# Side-chain replacements in a minibinder against a HEPN domain-containing protein

The target is a HEPN domain-containing protein.

Target sequence: MREASWKDCLEKNSSMRISPDIERAKSLIETSEERISIVGEIDERNANFIFEDYYSSLLEILHALVLLNGYKVTNHICLGYYLRDILKREDLFIIFDDLRYKRNSLTYYGRRMDFGTAMESIEKSKMLIREVKKFVDIALRRKS

Starting binder sequence: SYEEKLEIMEYRYGQVKFVAKVLGEDNPYYLGAKAAYEKKDFKAFKKYANLLFDAFGKYLMSQ

Folding the sequences together gives this model.
Amino acid sequence: MREASWKDCLEKNSSMRISPDIERAKSLIETSEERISIVGEIDERNANFIFEDYYSSLLEILHALVLLNGYKVTNHICLGYYLRDILKREDLFIIFDDLRYKRNSLTYYGRRMDFGTAMESIEKSKMLIREVKKFVDIALRRKS
Amino acid sequence: SYEEKLEIMEYRYGQVKFVAKVLGEDNPYYLGAKAAYEKKDFKAFKKYANLLFDAFGKYLMSQ
């Protein structure tokens, strides 16, 4: 049975309380930024692969956020529930969950998005990275 | 399977309704998704839900 909330994630150990891990969080932030810094020109041939890179970067930023706040997460939907249930950003959660669905469709069914949809998914990922980084910055200031 | 598709659609419909409250319940993509949901037309539902979520993403990026 799938987790339906952050509370479920904790109960099922898909999200686990740990000591805040600032160094791992900083490493993930750095990795996330490097990943997207090497992205070149986007075209019909590579847009779906580039989306995967941006989605991975988003996951790294989300993992960094929860690590800074003393959690380790193993199920990607639980990162979404943190956005919805803890940060109270259901608007961001709905976009994240849609991106997760599209990424799973690529992986599970090999279904590529058309170019327009892939470009939109890249832009949504960029927006989410920006929004989540605001929370990361707040959490980092608390640790300084 | 049919049960898995139904579970996914039921889950996504909750999100569709949230988005409609933001974009307006007269949004044609919402109305299409709602009609497809009521008929259990998984293909049509997926199509309209995706269009609605794309519109919502654009809305959020314009804020």

All structures and outcomes described here are computed predictions, and none has been measured.

1. The replacement G57I, in helix 3 of the binder, is expected to reduce affinity relative to the starting design. Gly57 only grazes Ile95 and Lys124 of the target, and with isoleucine there the binder can no longer be placed reliably. A bulky, branched side chain probably needs more room than this position offers. Glycine stays.

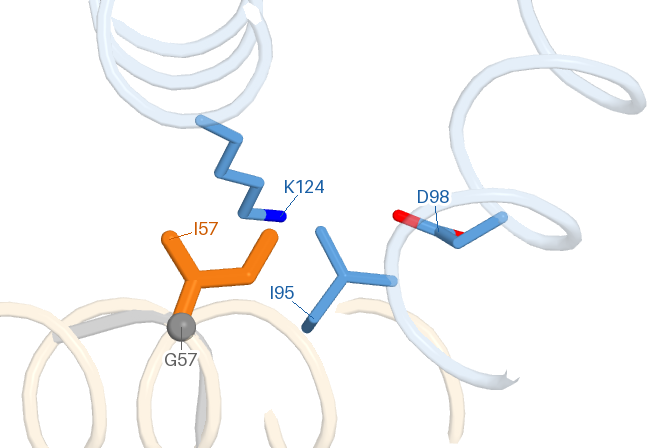
G57I laid onto the earlier design's pose, with the old side chain in gray, the new one in orange and target Ile95, Asp98 and Lys124 in blue. In every panel, a dashed line is a polar contact in that particular model; the text goes by what most predictions agree on, which may be fewer bonds.

2. F53Y, also in helix 3, is inferior by the score and is set aside. The binder's Phe53 rests against target Ile94 and Asp98, whereas the tyrosine candidate has no dependable binding geometry. The two side chains differ by only a hydroxyl group, so the site may lack either the space for it or a well-placed hydrogen-bond partner.

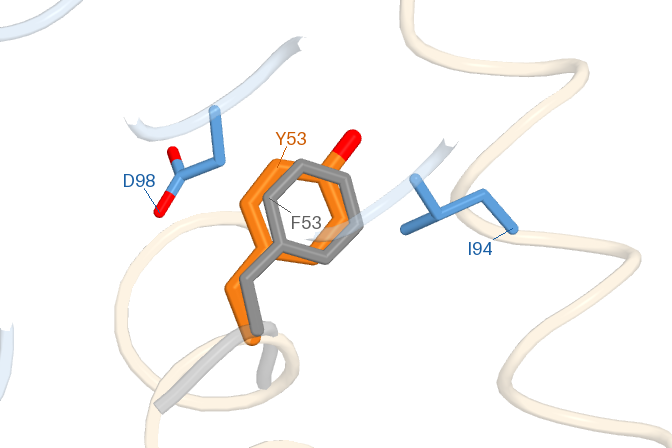
F53Y beside target Ile94 and Asp98.

3. With F53E, affinity is expected to fall, and the starting design remains the best so far. Glutamate removes the ring that lies on target Ile94 and Asp98, and the modelled complex becomes uncertain. A likely cost is the loss of nonpolar packing, compounded by a negative charge close to Asp98.

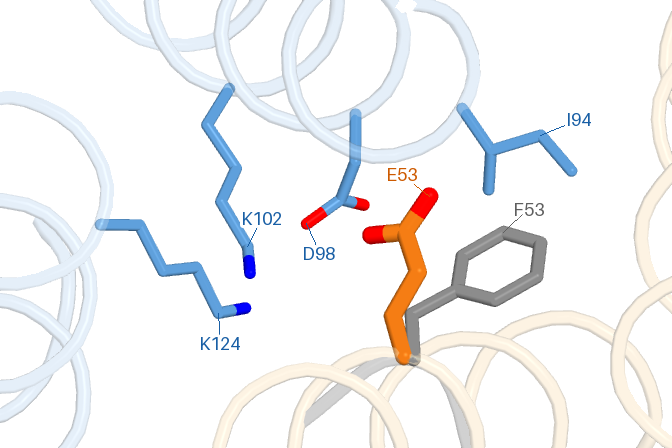
F53E laid onto the earlier design's pose, with target Ile94, Asp98, Lys102 and Lys124.

4. The candidate F18R/F56R is inferior by the score, and neither replacement is kept. In the binder, Phe18 of helix 1 covers target Glu90 and Ile94, while Phe56 of helix 3 covers target Asp91, Ile94 and Ile95. No reliable arrangement emerges with the arginines. Although acidic partners are nearby, charged groups may be poor substitutes for rings over the isoleucines. The pair does not reveal which change does the harm.

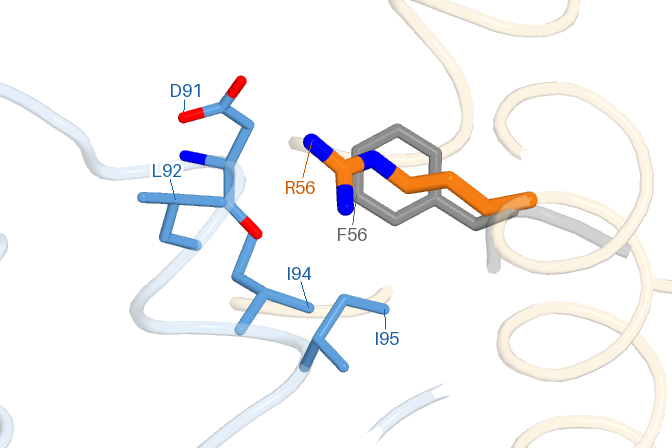
F56R laid onto the earlier design's pose, with target Asp91, Leu92, Ile94 and Ile95.

5. Y11R, in helix 1, is expected to leave affinity about the same. The binder's Tyr11 touches target Asp97 and forms a hydrogen bond with it. Arginine instead lies against target Glu3 and makes salt bridges to both Glu3 and Asp97, but it also approaches the positive charge of target Arg100. The attractions and the repulsion may roughly cancel. Tyr11 is retained.

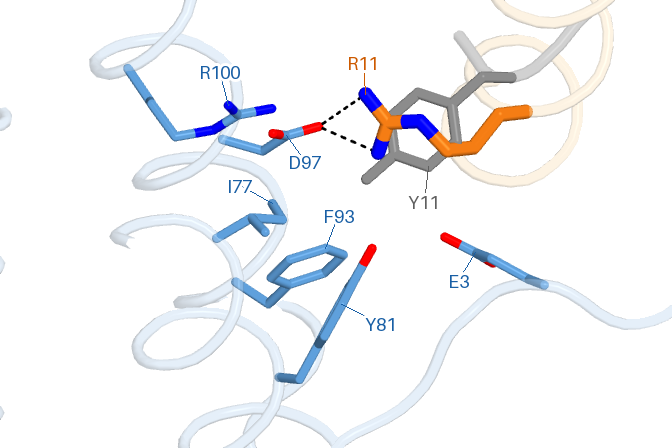
Y11R among target Glu3, Ile77, Tyr81, Phe93, Asp97 and Arg100.

6. In helix 3, N50Y is expected to reduce affinity and is not carried forward. The binder's Asn50 makes only glancing contact with target Asp98, and tyrosine leaves the binder's placement in doubt. A lightly engaged position need not have spare room, and the large ring may crowd this one.

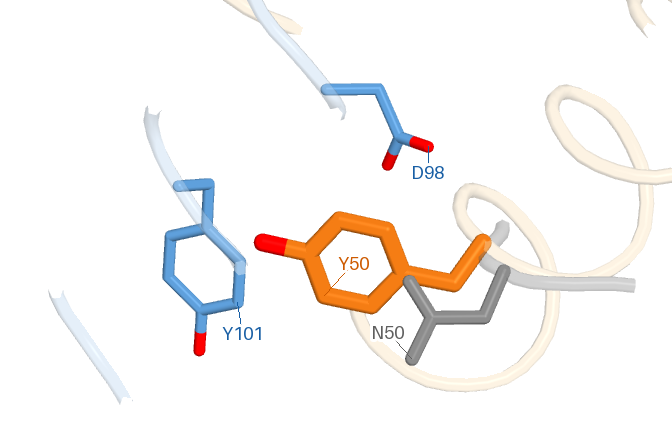
N50Y near target Asp98 and Tyr101.

7. V19L/K46V is inferior by the score to the best design so far, so both replacements are dropped. The binder's Val19, in helix 1, sits against target Ile94. Its Lys46, in helix 3, touches and hydrogen-bonds to target Tyr101 while lying near the like charge of target Arg111. The candidate gives no trustworthy complex. Leucine may be too long or valine may lack a needed polar group, but the two effects cannot be separated.

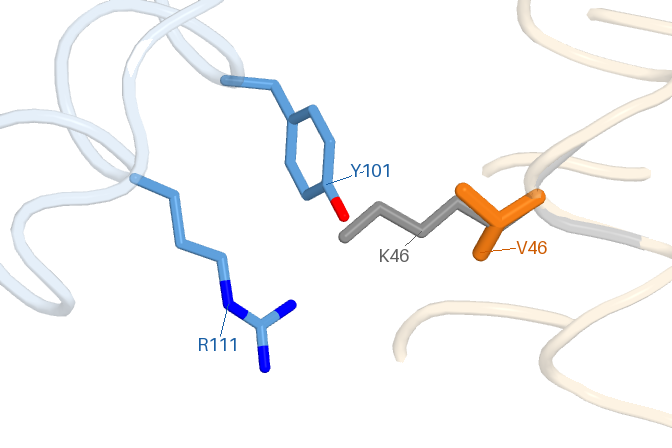
K46V laid onto the earlier design's pose, with target Tyr101 and Arg111.

8. Together, F53D/L60M in helix 3 are expected to reduce affinity, and the starting design stands. The binder's Phe53 meets target Ile94 and Asp98, and its Leu60 meets target Asp91, Ile95 and Met127. The new contacts cannot be assigned with confidence. By analogy with F53E, an acid at position 53 could be enough to explain the result, which leaves the effect of methionine unknown.

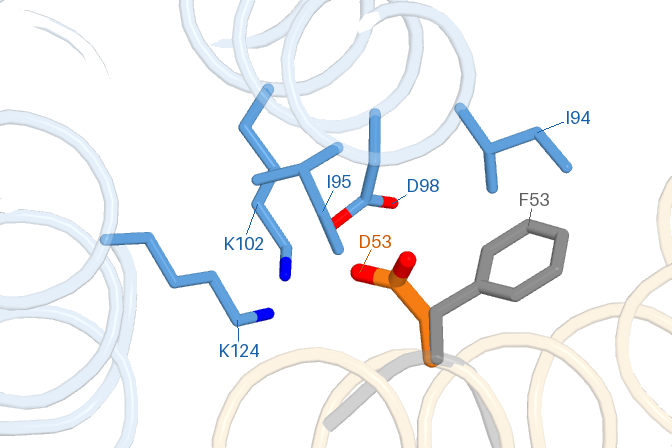
F53D laid onto the earlier design's pose, with target Ile94, Ile95, Asp98, Lys102 and Lys124.

9. F18N, in helix 1, is about level by the score and is not adopted. Asparagine gives up the ring's contacts with target Glu90 and Ile94 and finds no lasting partner. Binder Gln15 and Val19 also lose touch with Ile94, and binder Lys46 loses its hydrogen bond to target Tyr101. In return, binder Ile8 and Arg12 settle against target Tyr109 and Tyr101, respectively, and binder Tyr11 hydrogen-bonds to target Arg100. These gains may offset the losses.

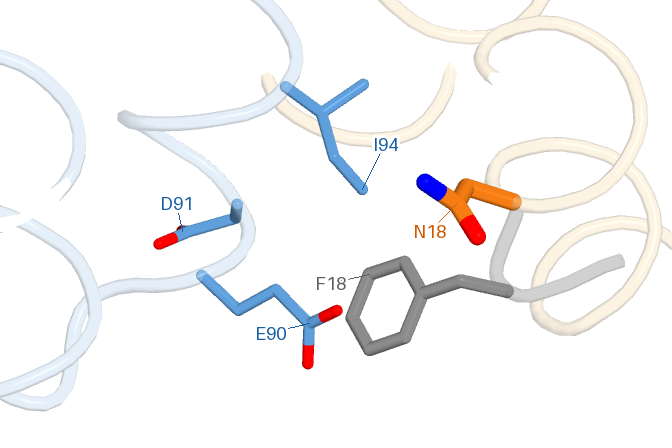
F18N with target Glu90, Asp91 and Ile94.

10. For F53H/L60K, the expectation is reduced affinity, so the starting design is still the best so far. Both replacements put polar groups on helix 3, where Phe53 contacts target Ile94 and Asp98 and Leu60 contacts target Asp91, Ile95 and Met127. The binder's position becomes uncertain. Weaker hydrophobic packing is a plausible cause, though neither replacement can be blamed alone.

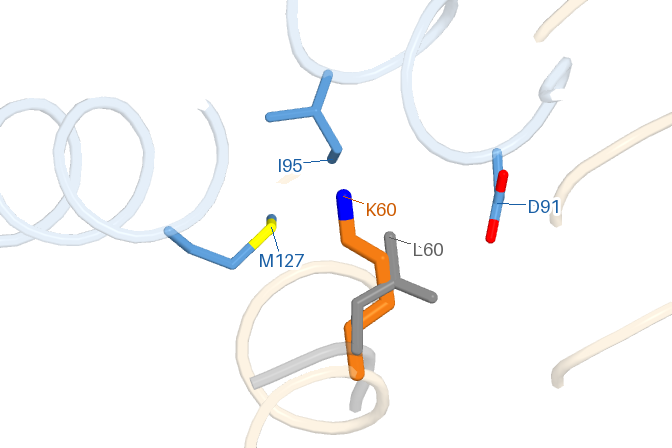
L60K laid onto the earlier design's pose, with target Asp91, Ile95 and Met127.

11. Q15H, in helix 1, is expected to enhance affinity, and this candidate becomes the best design so far. The binder's Gln15 touches target Ile94 and hydrogen-bonds to target Asp97. Histidine preserves both interactions and also reaches target Phe93. Its flat, polar ring seems suited to a place where hydrophobic surface borders an acid. Elsewhere, binder Arg12 gains contact with target Tyr101, while binder Lys46 loses its hydrogen bond to that residue.

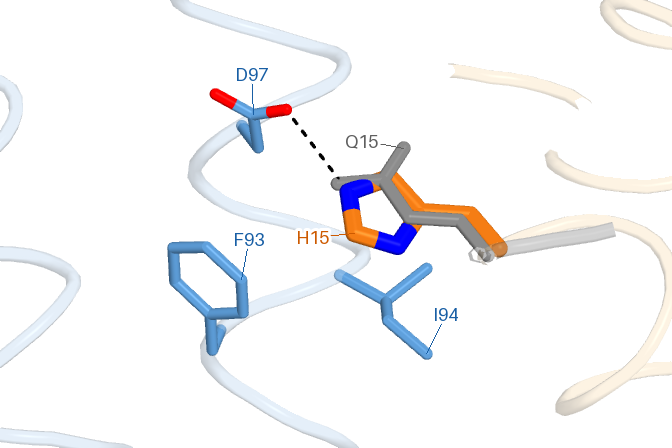
Q15H with target Phe93, Ile94 and Asp97.

12. K46D, in helix 3 of the His15 design, is far superior by the score and is carried forward. The binder's Lys46 leans on target Tyr101 with its positive charge close to target Arg111. Aspartate removes that pairing of like charges and forms a hydrogen bond with Tyr101. Relief of repulsion and the new bond probably act together. Valine in candidate 7 also removes the charge, but it cannot make this bond and is accompanied by a second replacement.

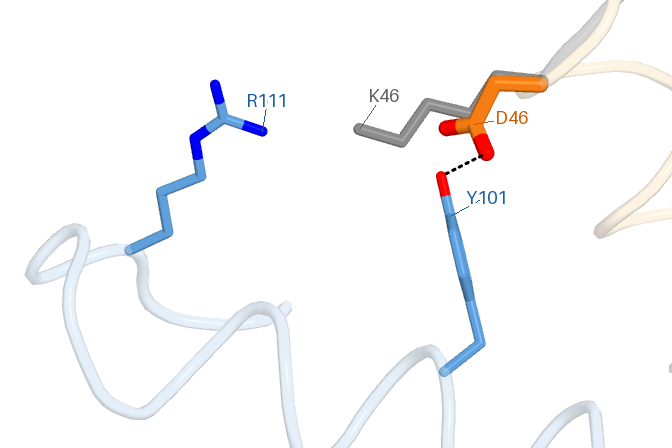
K46D with target Tyr101 and Arg111.

13. Further along helix 3, K58R is expected to enhance affinity, and it joins Q15H/K46D in the best design so far. Lysine and arginine both form a salt bridge with target Glu120, so the contacts do not explain the gain. Arginine's broad guanidinium group may simply pair better with the carboxylate.

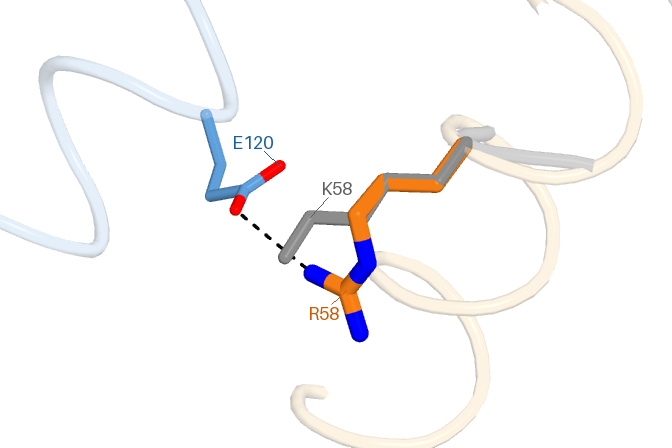
K58R with target Glu120.

14. H15Q, which restores the starting residue in helix 1, is expected to reduce affinity greatly. In the best design so far, His15 lies against target Phe93, Ile94 and Asp97. Glutamine keeps the Ile94 contact and hydrogen-bonds to Asp97 but misses Phe93, and binder Met61 loses contact with target Lys124. Read alongside candidate 11, this suggests that the ring's packing is worth more than the hydrogen bond. His15 stays.

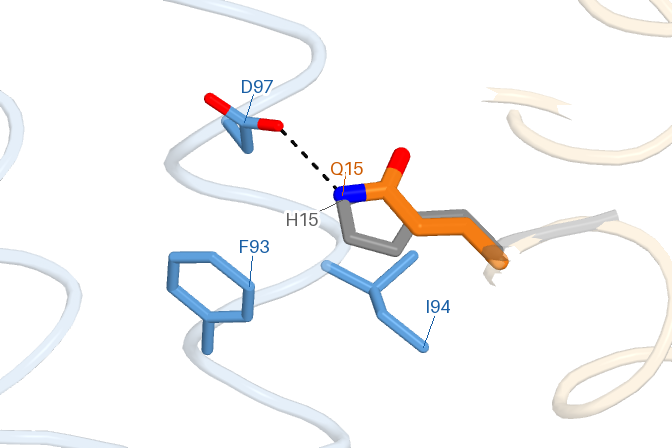
H15Q with target Phe93, Ile94 and Asp97.

15. The helix 3 pair N50S/G57S is superior by the score and is taken into the best design so far. Beforehand, binder Asn50 only brushes target Asp98 and Lys102, and binder Gly57 scarcely reaches target Ile95 and Lys124. Ser50 now hydrogen-bonds to Lys102, and Ser57 fits against Lys124. Binder Asp46 and Asp54 gain packing with target Tyr101 and Lys124, respectively. Meanwhile, binder Tyr11 loses its hydrogen bond to target Asp97, and binder Leu60 and Met61 part from target Met127 and Lys124, respectively. Serine appears small enough to fit where tyrosine and isoleucine do not, although the credit cannot be divided between the two sites.

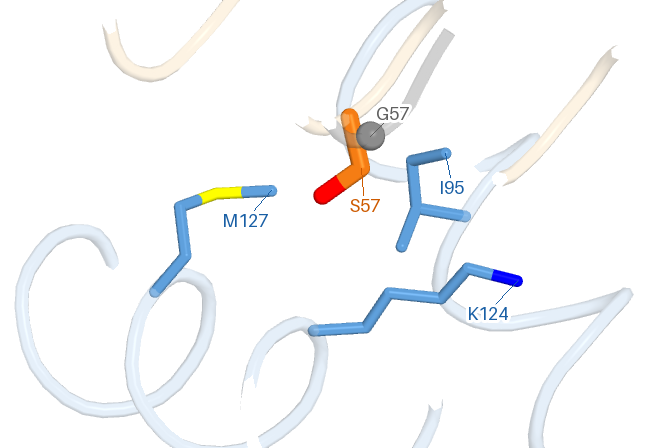
G57S with target Ile95, Lys124 and Met127.

16. With I8E in helix 1, predicted affinity is essentially unchanged, and Ile8 is kept. Both side chains contact target Tyr101, but glutamate also brings its charge near target Asp97. Its methylene groups may supply enough packing to stand in for isoleucine, with little net cost from the repulsion.

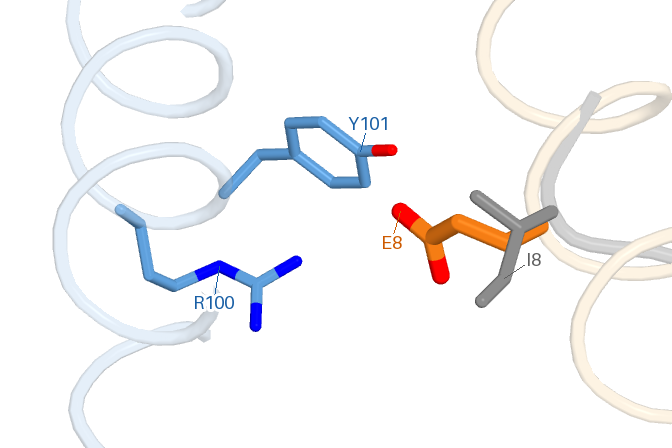
I8E with target Arg100 and Tyr101.

The best design overall is candidate 15, which carries Q15H/K46D/N50S/G57S/K58R. It is far superior to the starting design by the score, and its interface is predicted with confidence.

Final binder sequence: SYEEKLEIMEYRYGHVKFVAKVLGEDNPYYLGAKAAYEKKDFKAFDKYASLLFDAFSRYLMSQ

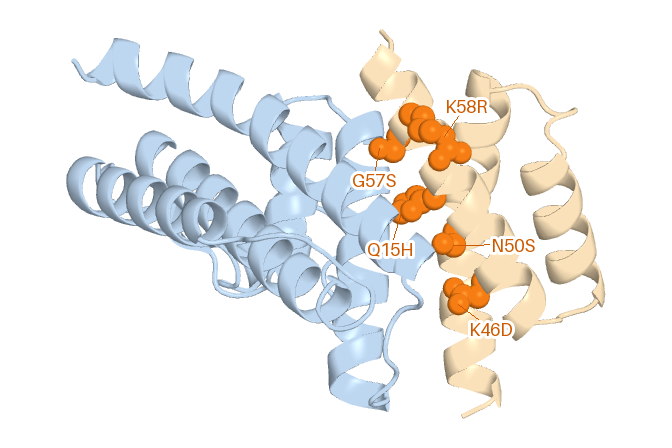
The whole final complex, with the target in pale blue, the binder in pale orange and the side chains that differ from the start as orange spheres.

Against this target, the predictions favor a binder that covers the hydrophobic patch formed by target Phe93, Ile94 and Ile95. Binder His15, Phe18 and Val19 do so from helix 1, and Phe53 and Phe56 from helix 3, with Leu60 and Met61 extending the surface to target Asp91, Glu123 and Met127. The clearest preferences are for histidine over glutamine at binder position 15 and for phenylalanine at 53. Position 18 tolerates asparagine, just as 8 tolerates glutamate and 11 arginine.

Around the patch, the predictions favor polar side chains matched to their neighbors: aspartate at binder position 46 by target Tyr101 and Arg111, and arginine at 58 opposite target Glu120. Binder Arg12 and Asp54 add salt bridges to target Asp98 and Lys124, respectively, though neither is varied here. Binder positions 50 and 57 fare best with small residues, as a pair of serines. The changes to avoid are bulk at 50 or 57, a hydroxyl group or negative charge at 53, lysine at 46 and, on the less direct evidence of paired replacements, positive charges at 56 or 60.